The target is the HTH-type transcriptional repressor KstR from Alphaproteobacteria, with the sequence: MPAVSVSSKRTTVRKIPTQARAKERFERILDAARSLIEESGSEHLKMSDVASRAGVPIGSVYQYFPDKSSIIVTLAERIMELVNDGLALAMGEVTSLEEGEEALTSTLMAYYQLFLAEPVARDIWFGIQADKTLNALDIDDSRANGMIVYETLKKFTPRRDWKRLETACFLVMQLTGMAVRLAISVDRKEGDRIMAVYKDMIRRELIAVTTEG

The starting design is a minibinder of 67 residues, with the sequence: MKVIVIVENFGEKRAVEVDLEKQSDGQLLYIFFQMLANGQKVSDDYRLFLEFMIRRNDKFEKIFSLV

Co-folded model of the target and the binder:
Amino acid sequence: MPAVSVSSKRTTVRKIPTQARAKERFERILDAARSLIEESGSEHLKMSDVASRAGVPIGSVYQYFPDKSSIIVTLAERIMELVNDGLALAMGEVTSLEEGEEALTSTLMAYYQLFLAEPVARDIWFGIQADKTLNALDIDDSRANGMIVYETLKKFTPRRDWKRLETACFLVMQLTGMAVRLAISVDRKEGDRIMAVYKDMIRRELIAVTTEG
Amino acid sequence: MKVIVIVENFGEKRAVEVDLEKQSDGQLLYIFFQMLANGQKVSDDYRLFLEFMIRRNDKFEKIFSLV
């Protein structure tokens, strides 16, 4: 073939950083997994199906996720991050015990709505207590969330009650998970009644803890 | 600013007009997930709601990216 002397005219080159491309592929793989779990549940998740749905080679999936379990843990951690960030935002502007109570109960009800809106959250959460690794993550998550509420409410609570309040905040986070599990296991009308009752129970108990001298 | 939110309570869906400026951050999060649960993600009201929340506190943008 003859050598062709081509004028080296530089056009505007868009550089896409390697880290940005890796992040995009990581997110595509996670989104594919979310979609498949929504369709068929996490029990039936196959790494080959994730690769096919994501439009990537299966080796690329294994580059990020050694196994199905690592995908499930990553999805659970994103749900936990969402909840933690939302709770921190809701509690961050609290200036009174009344605002703290309202922020907490609104966030507990938002948590319930999250599980109604996101089948993946529902699916993963049902498996979480039967798996030692996921259960340990769930307990740690409840401690972190409980500390957010505790650090906010202790500002309006006598110092003598701080230890009791800290324990109550941690317990409430775990109890909320159980209440939501029950609420999403029945029809919507009954689930809404369960959560309305639970909200009132928590409101009364939290007020009692913060005002008892 | 007011938007229409579809809320479902006790198994019944209703369209409710909500004044976003009168809501706490916790109430806004509750409304956000209600709109998601009730299929409003493609509505103009949802788009206006998200713009309001980001303007109120840009940290809400991360919340939306996780959903």

The site is a largely helical surface of the target. It combines nonpolar residues, including Leu82, Leu89, Ala110 and Leu114, with charged ones, including Glu81, Asp85, Glu93, Glu102 and Arg188. The binder meets it mainly through its first and third helices, along with its first strand and adjoining loop. All structures and binding outcomes described here are computed, and none comes from an experiment.

Trial 1 puts methionine in place of Lys59, in the binder's third helix. The predicted effect on binding is negative. Lys59 rests against target Leu89, whereas methionine hardly reaches it. Binder Ile63 also loses its contact with Leu89, and binder Gln27 its hydrogen bond to target Glu102. A more hydrophobic side chain does not necessarily fit better beside a leucine.

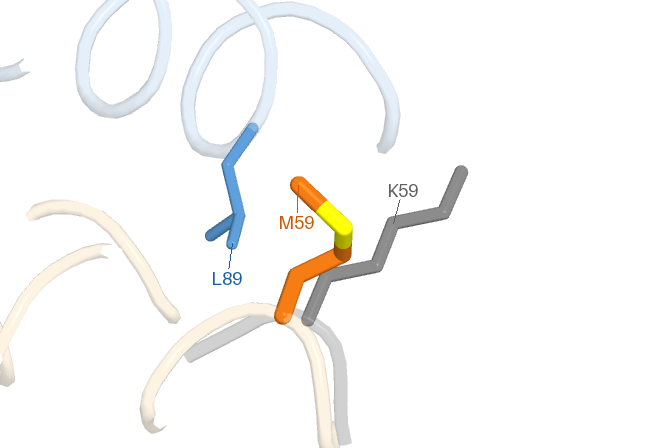
Methionine (orange) in place of binder Lys59 (gray), with target Leu89 in blue. Throughout, dashed lines are the polar contacts of just the one model drawn; the description keeps to bonds found in a majority of the models.

Trial 2 tests tryptophan in place of Asn38, in the binder's first helix. This mutant is expected to bind less avidly than the best design so far, still the starting sequence. Asn38 has no persistent contact with the target, and the large indole ring only grazes target Arg188. Binder Phe10 gains a contact with target Ala196, so the contacts leave the decline unexplained.

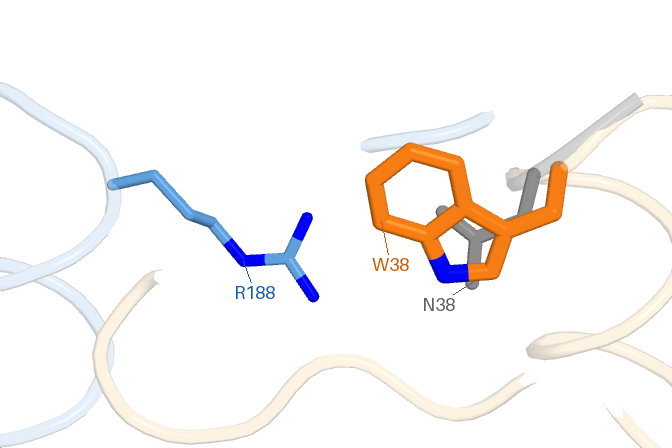
Tryptophan in place of binder Asn38, shown with target Arg188.

Trial 3 has isoleucine in place of Lys62, in the binder's third helix. Once this mutation is made, the binder is predicted to hold the target more loosely. Lys62 lies against target Glu81 and forms salt bridges with both Glu81 and Asp85. Isoleucine merely brushes Asp85, and the loss of a positive partner for this acidic patch is the likely cost.

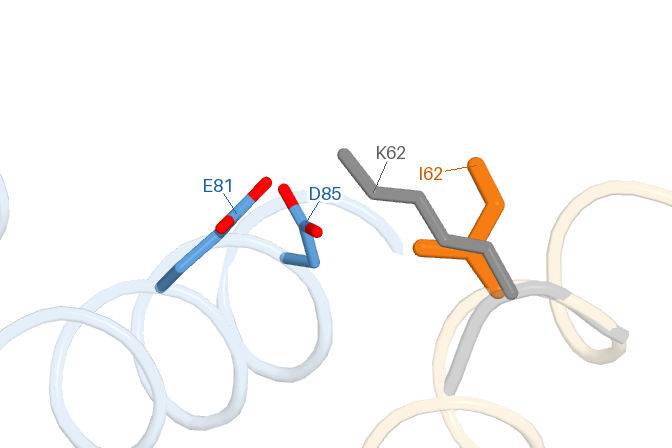
Isoleucine in place of binder Lys62, with target Glu81 and Asp85.

Trial 4 introduces glycine in place of Leu29, in the binder's first helix. What this does to predicted binding, relative to the best design so far, is reduce it sharply. Leu29 covers target Gly86, where the absence of a side chain leaves room for one from the binder. The variant cannot be placed reliably on the target, so its contacts are unknown. Glycine may both empty that space and destabilize the helix.

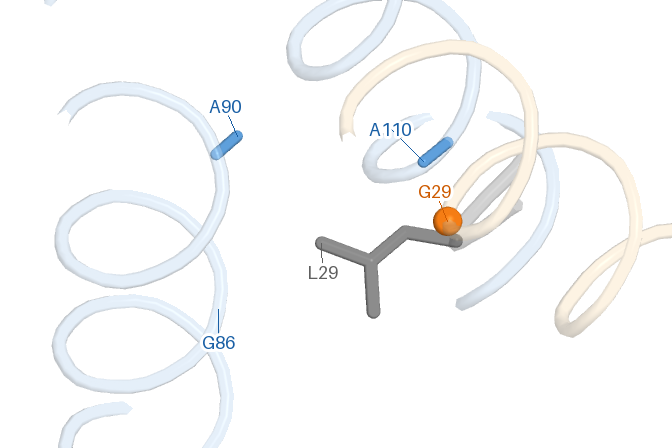
Glycine in place of binder Leu29, overlaid on the earlier design's pose, with target Gly86, Ala90 and Ala110.

Trial 5 puts valine in place of Phe33, also in the binder's first helix. The computed verdict on binding is that it worsens greatly. The phenyl ring spans target Leu82, Ala110, Gln113 and Leu114, while valine keeps the others but falls short of Leu82. The smaller side chain probably underfills this mostly nonpolar patch, and its branching near the backbone is also unfavorable in a helix.

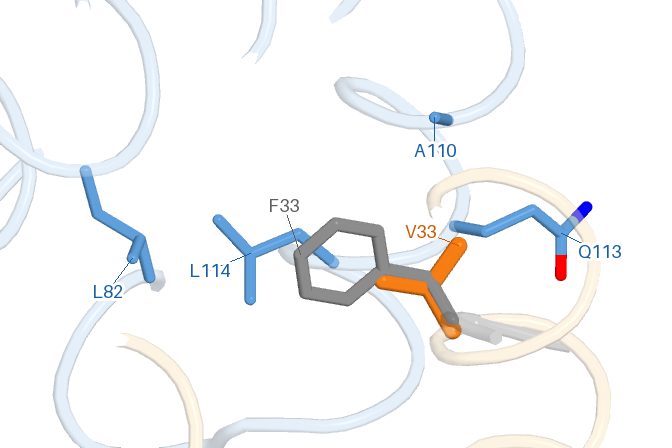
Valine in place of binder Phe33, with target Leu82, Ala110, Gln113 and Leu114.

Trial 6 tests leucine in place of the same Phe33. In the prediction, this variant seems to bind less strongly than the best design so far. Leucine retains target Ala110 and Leu114 but loses Leu82 and Gln113, and binder contacts with target Leu89 and Glu102 also change. Both replacements miss Leu82, suggesting that the ring's reach matters. Leucine's greater suitability for a helix may explain its milder penalty.

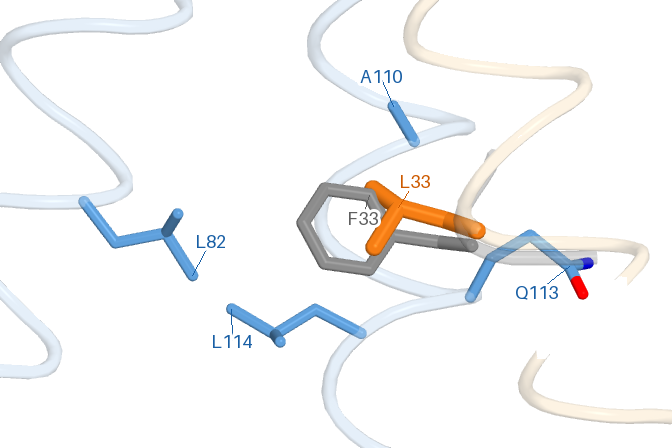
Leucine in place of binder Phe33, with target Leu82, Ala110, Gln113 and Leu114.

Trial 7 has tryptophan in place of Ala37, in the binder's first helix. The effect on modelled binding is negative. Alanine sits against target Leu116 and Ala117, and tryptophan keeps both while extending to target Arg188. No lost contact accounts for the result, although the bulky ring may be hard to accommodate where a methyl group already meets the target.

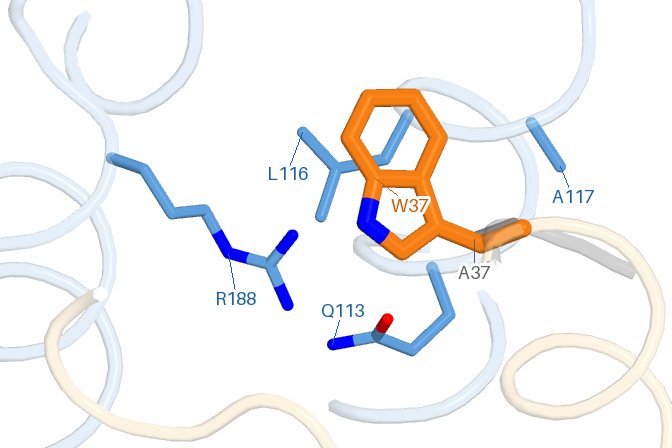
Tryptophan in place of binder Ala37, with target Gln113, Leu116, Ala117 and Arg188.

Trial 8 introduces leucine in place of Asn57, in the loop before the binder's third helix. The mutant is expected to bind far less avidly than the best design so far. Asn57 only skims target Leu89, and the variant yields no trustworthy bound arrangement to compare. So large an effect from so light a contact suggests that asparagine helps shape the binder itself.

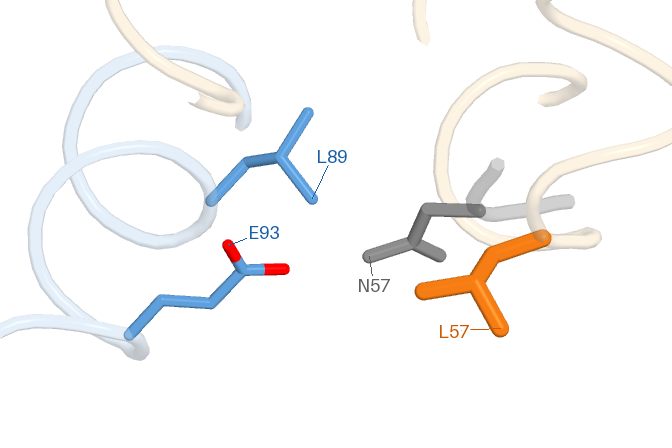
Leucine in place of binder Asn57, with target Leu89 and Glu93.

Trial 9 puts tyrosine in place of Gly26, early in the binder's first helix. With this mutation, the binder is predicted to bind more loosely. Glycine makes only faint contact with target Ala90, Ser106 and Thr107. Tyrosine presses against target Ala90, Glu102, Ala103 and Ser106 and hydrogen-bonds to Glu102. However, binder Gln27 loses its own bond to Glu102, and binder Tyr30 and Phe33 leave target Gln113, which binder Ala37 now meets. The ring may shift how the helix sits.

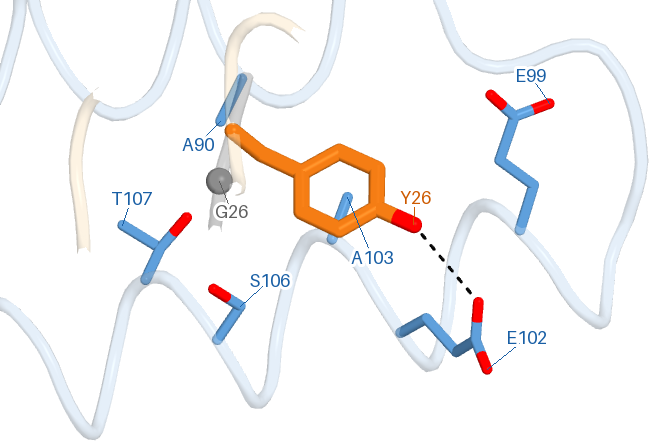
Tyrosine in place of binder Gly26, with target Ala90, Glu99, Glu102, Ala103, Ser106 and Thr107.

Trial 10 tests arginine in place of Phe10, in the loop after the binder's first strand. Relative to the best design so far, this reduces computed binding. The backbone hydrogen bond to target Asp192 and the contact with target Arg193 survive, but packing against Asp192 is lost and no salt bridge replaces it. A flat, neutral ring appears to suit this surface of mixed charge better.

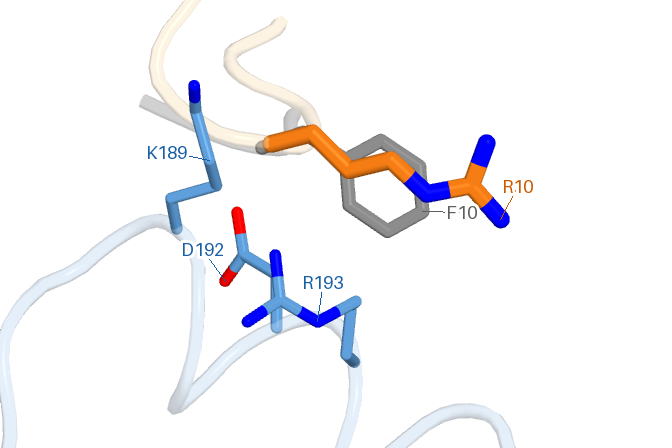
Arginine in place of binder Phe10, with target Lys189, Asp192 and Arg193.

Trial 11 has arginine in place of Leu36, in the binder's first helix. The predicted verdict on binding is that it improves. Leucine scarcely meets target Ala117, whereas arginine forms a salt bridge with Glu118 in a target loop. Binder Val67 also comes to rest against Glu118. The longer, positive side chain probably helps by engaging an acidic group that leucine cannot pair with. This mutation is carried forward.

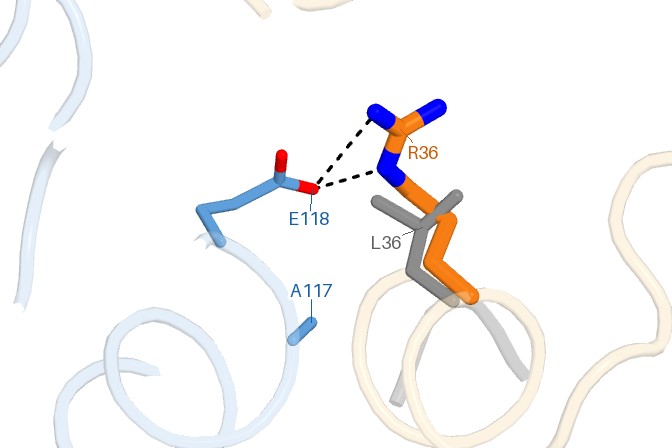
Arginine in place of binder Leu36, with target Ala117 and Glu118.

Trial 12 introduces valine in place of Asn57, in the binder's loop. As modelled, the variant seems to bind much less strongly than the best design so far, which now contains Arg36. Both residues only graze target Leu89, but elsewhere binder Gln27, Phe33 and Gln34 lose interactions with target Glu102, Ala110 and Gln113, respectively. Together with the leucine result, this suggests a structural role, since asparagine can support turns and helix starts in ways that nonpolar side chains cannot.

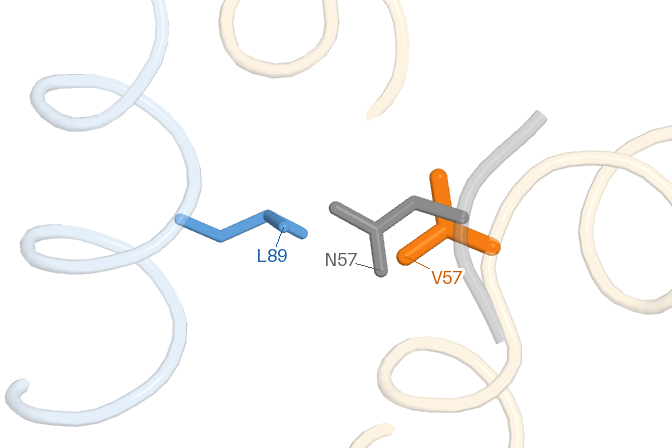
Valine in place of binder Asn57, shown with target Leu89.

Trial 13 puts leucine in place of Tyr30, in the binder's first helix. The predicted effect on binding is positive. Either side chain lies against target Met109, Ala110 and Gln113, so the contacts alone do not explain the gain. Leucine may fit more comfortably or favor the helix more than tyrosine does. It joins Arg36 in the best design so far.

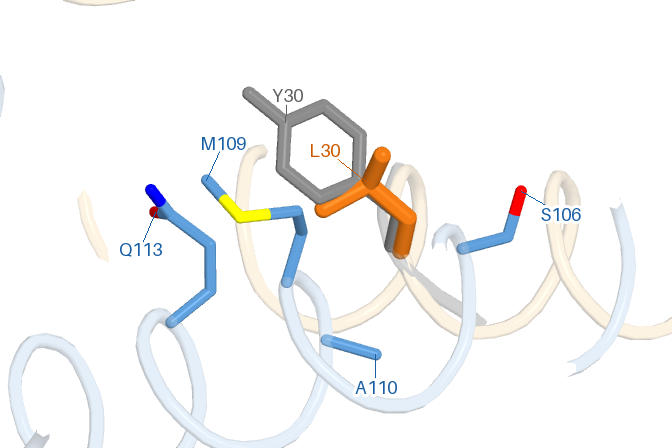
Leucine in place of binder Tyr30, with target Ser106, Met109, Ala110 and Gln113.

Trial 14 tests glutamine in place of Glu8, in the binder's first strand. This mutant is expected to bind about as well as the best design so far. The salt bridge to target Arg188 becomes a hydrogen bond, while the packing and backbone hydrogen bond with that residue persist. The negative charge therefore appears dispensable. Glu8 is retained.

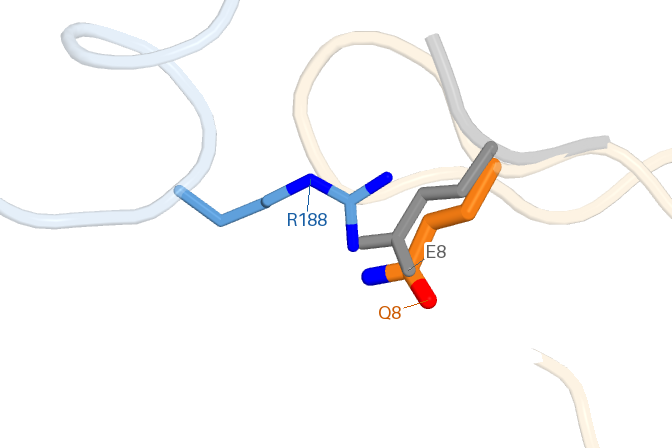
Glutamine in place of binder Glu8, shown with target Arg188.

Trial 15 has asparagine in place of Asp25, at the start of the binder's first helix. Once this mutation is made, the binder is predicted to hold the target more tightly. Asp25 touches target Glu93 and makes a backbone hydrogen bond to it, bringing like charges close together. Asparagine keeps both interactions, settles against target Leu89 and hydrogen-bonds to its backbone. Binder Asn57 also closes onto Leu89. Relief of repulsion and the added contacts probably both contribute, and the mutation is carried forward.

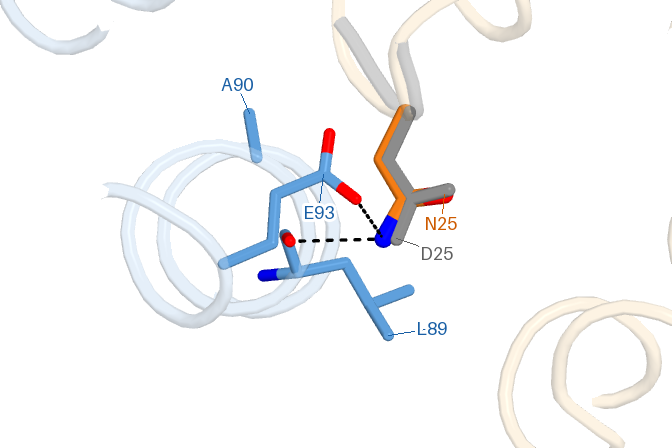
Asparagine in place of binder Asp25, with target Leu89, Ala90 and Glu93.

Trial 16 introduces aspartate in place of Glu8, in the binder's first strand. What this does to predicted binding, relative to the best design so far, is essentially nothing. The shorter acid preserves the salt bridge, packing and backbone hydrogen bond with target Arg188. It also lies near the like charge of target Asp192, with no evident net cost. Glu8 again stays.

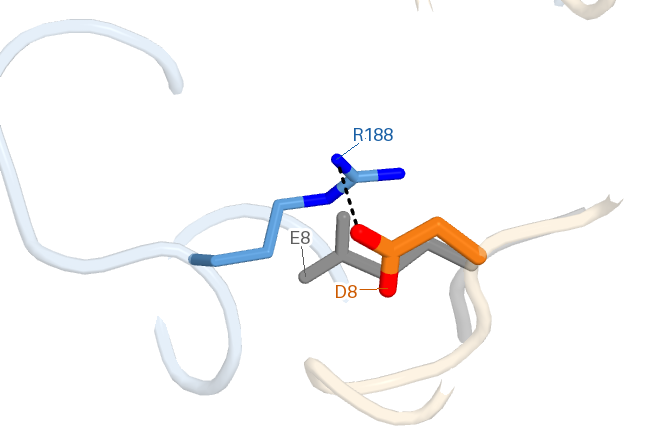
Aspartate in place of binder Glu8, shown with target Arg188.

Trial 17 puts tyrosine in place of Gly26 again, now in a binder helix containing Asn25, Leu30 and Arg36. The computed verdict on binding is that it worsens. Where glycine makes only light contact, tyrosine lies against target Ala90, Glu102, Ala103 and Ser106, with a backbone hydrogen bond to Ser106. Binder Leu29 gains target Ala90, but binder Ser24 and Gln27 lose their hydrogen bonds to Glu102, and binder Asn25 its packing against target Leu89. In both backgrounds, the added bulk appears to disturb its neighbors.

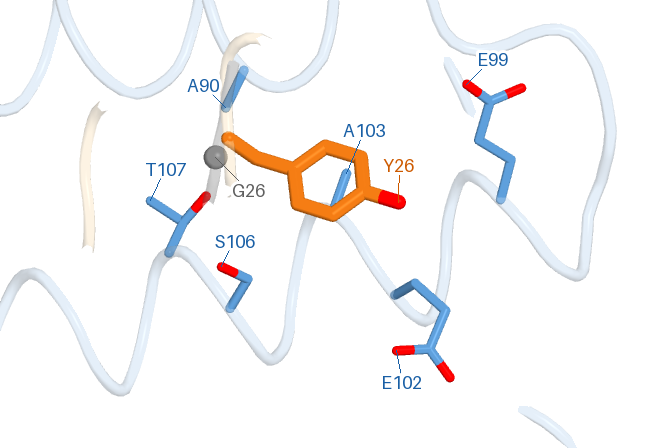
Tyrosine in place of binder Gly26, with target Ala90, Glu99, Glu102, Ala103, Ser106 and Thr107.

The best design overall has asparagine in place of Asp25, leucine in place of Tyr30 and arginine in place of Leu36. It is predicted to bind far better than the starting design, and its interface is modelled with confidence.

Its sequence is: MKVIVIVENFGEKRAVEVDLEKQSNGQLLLIFFQMRANGQKVSDDYRLFLEFMIRRNDKFEKIFSLV

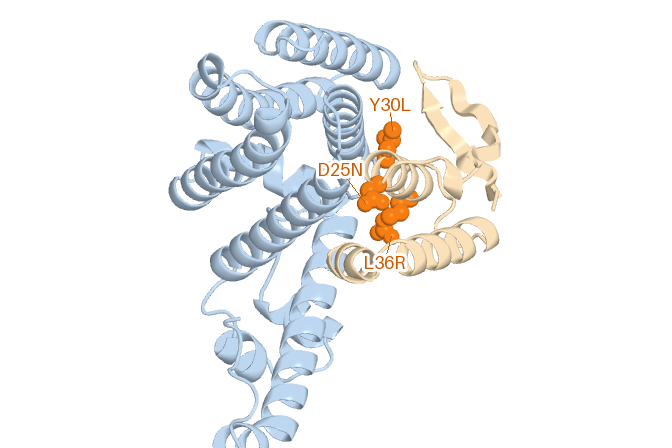
The whole final complex, with the target pale blue, the binder pale orange and the side chains that differ from the start as orange spheres.

The predictions favor a binder whose first helix supplies well-fitted nonpolar side chains: Leu29 over target Gly86, Leu30 against target Met109 and Ala110, and an aromatic Phe33 reaching from target Leu114 to Leu82. Binder Phe10 adds a ring against target Asp192 and Arg193. Binder Phe60, Ile63 and Leu66 extend the nonpolar face over target Leu82 and Leu89, although no trial varies them.

Around this core, the predictions favor side chains that complement the target's acids. Binder Arg36 pairs with target Glu118, binder Lys62 with target Glu81 and Asp85, and the binder's neutral Asn25 sits beside target Glu93. The hydrogen bond from binder Gln27 to target Glu102 disappears in several poorer variants and seems worth preserving, though its contribution is not isolated. Binder position 8 accepts glutamate, glutamine or aspartate, each keeping the backbone hydrogen bond to target Arg188.

Within the binder, the predictions disfavor shrinking Leu29 or Phe33, putting large rings at Gly26, Ala37 or Asn38, and placing arginine at position 10 or an acid at position 25. They also disfavor nonpolar replacements for Lys59, Lys62 and especially Asn57, which appears to matter far more than its modest contact with the target would suggest.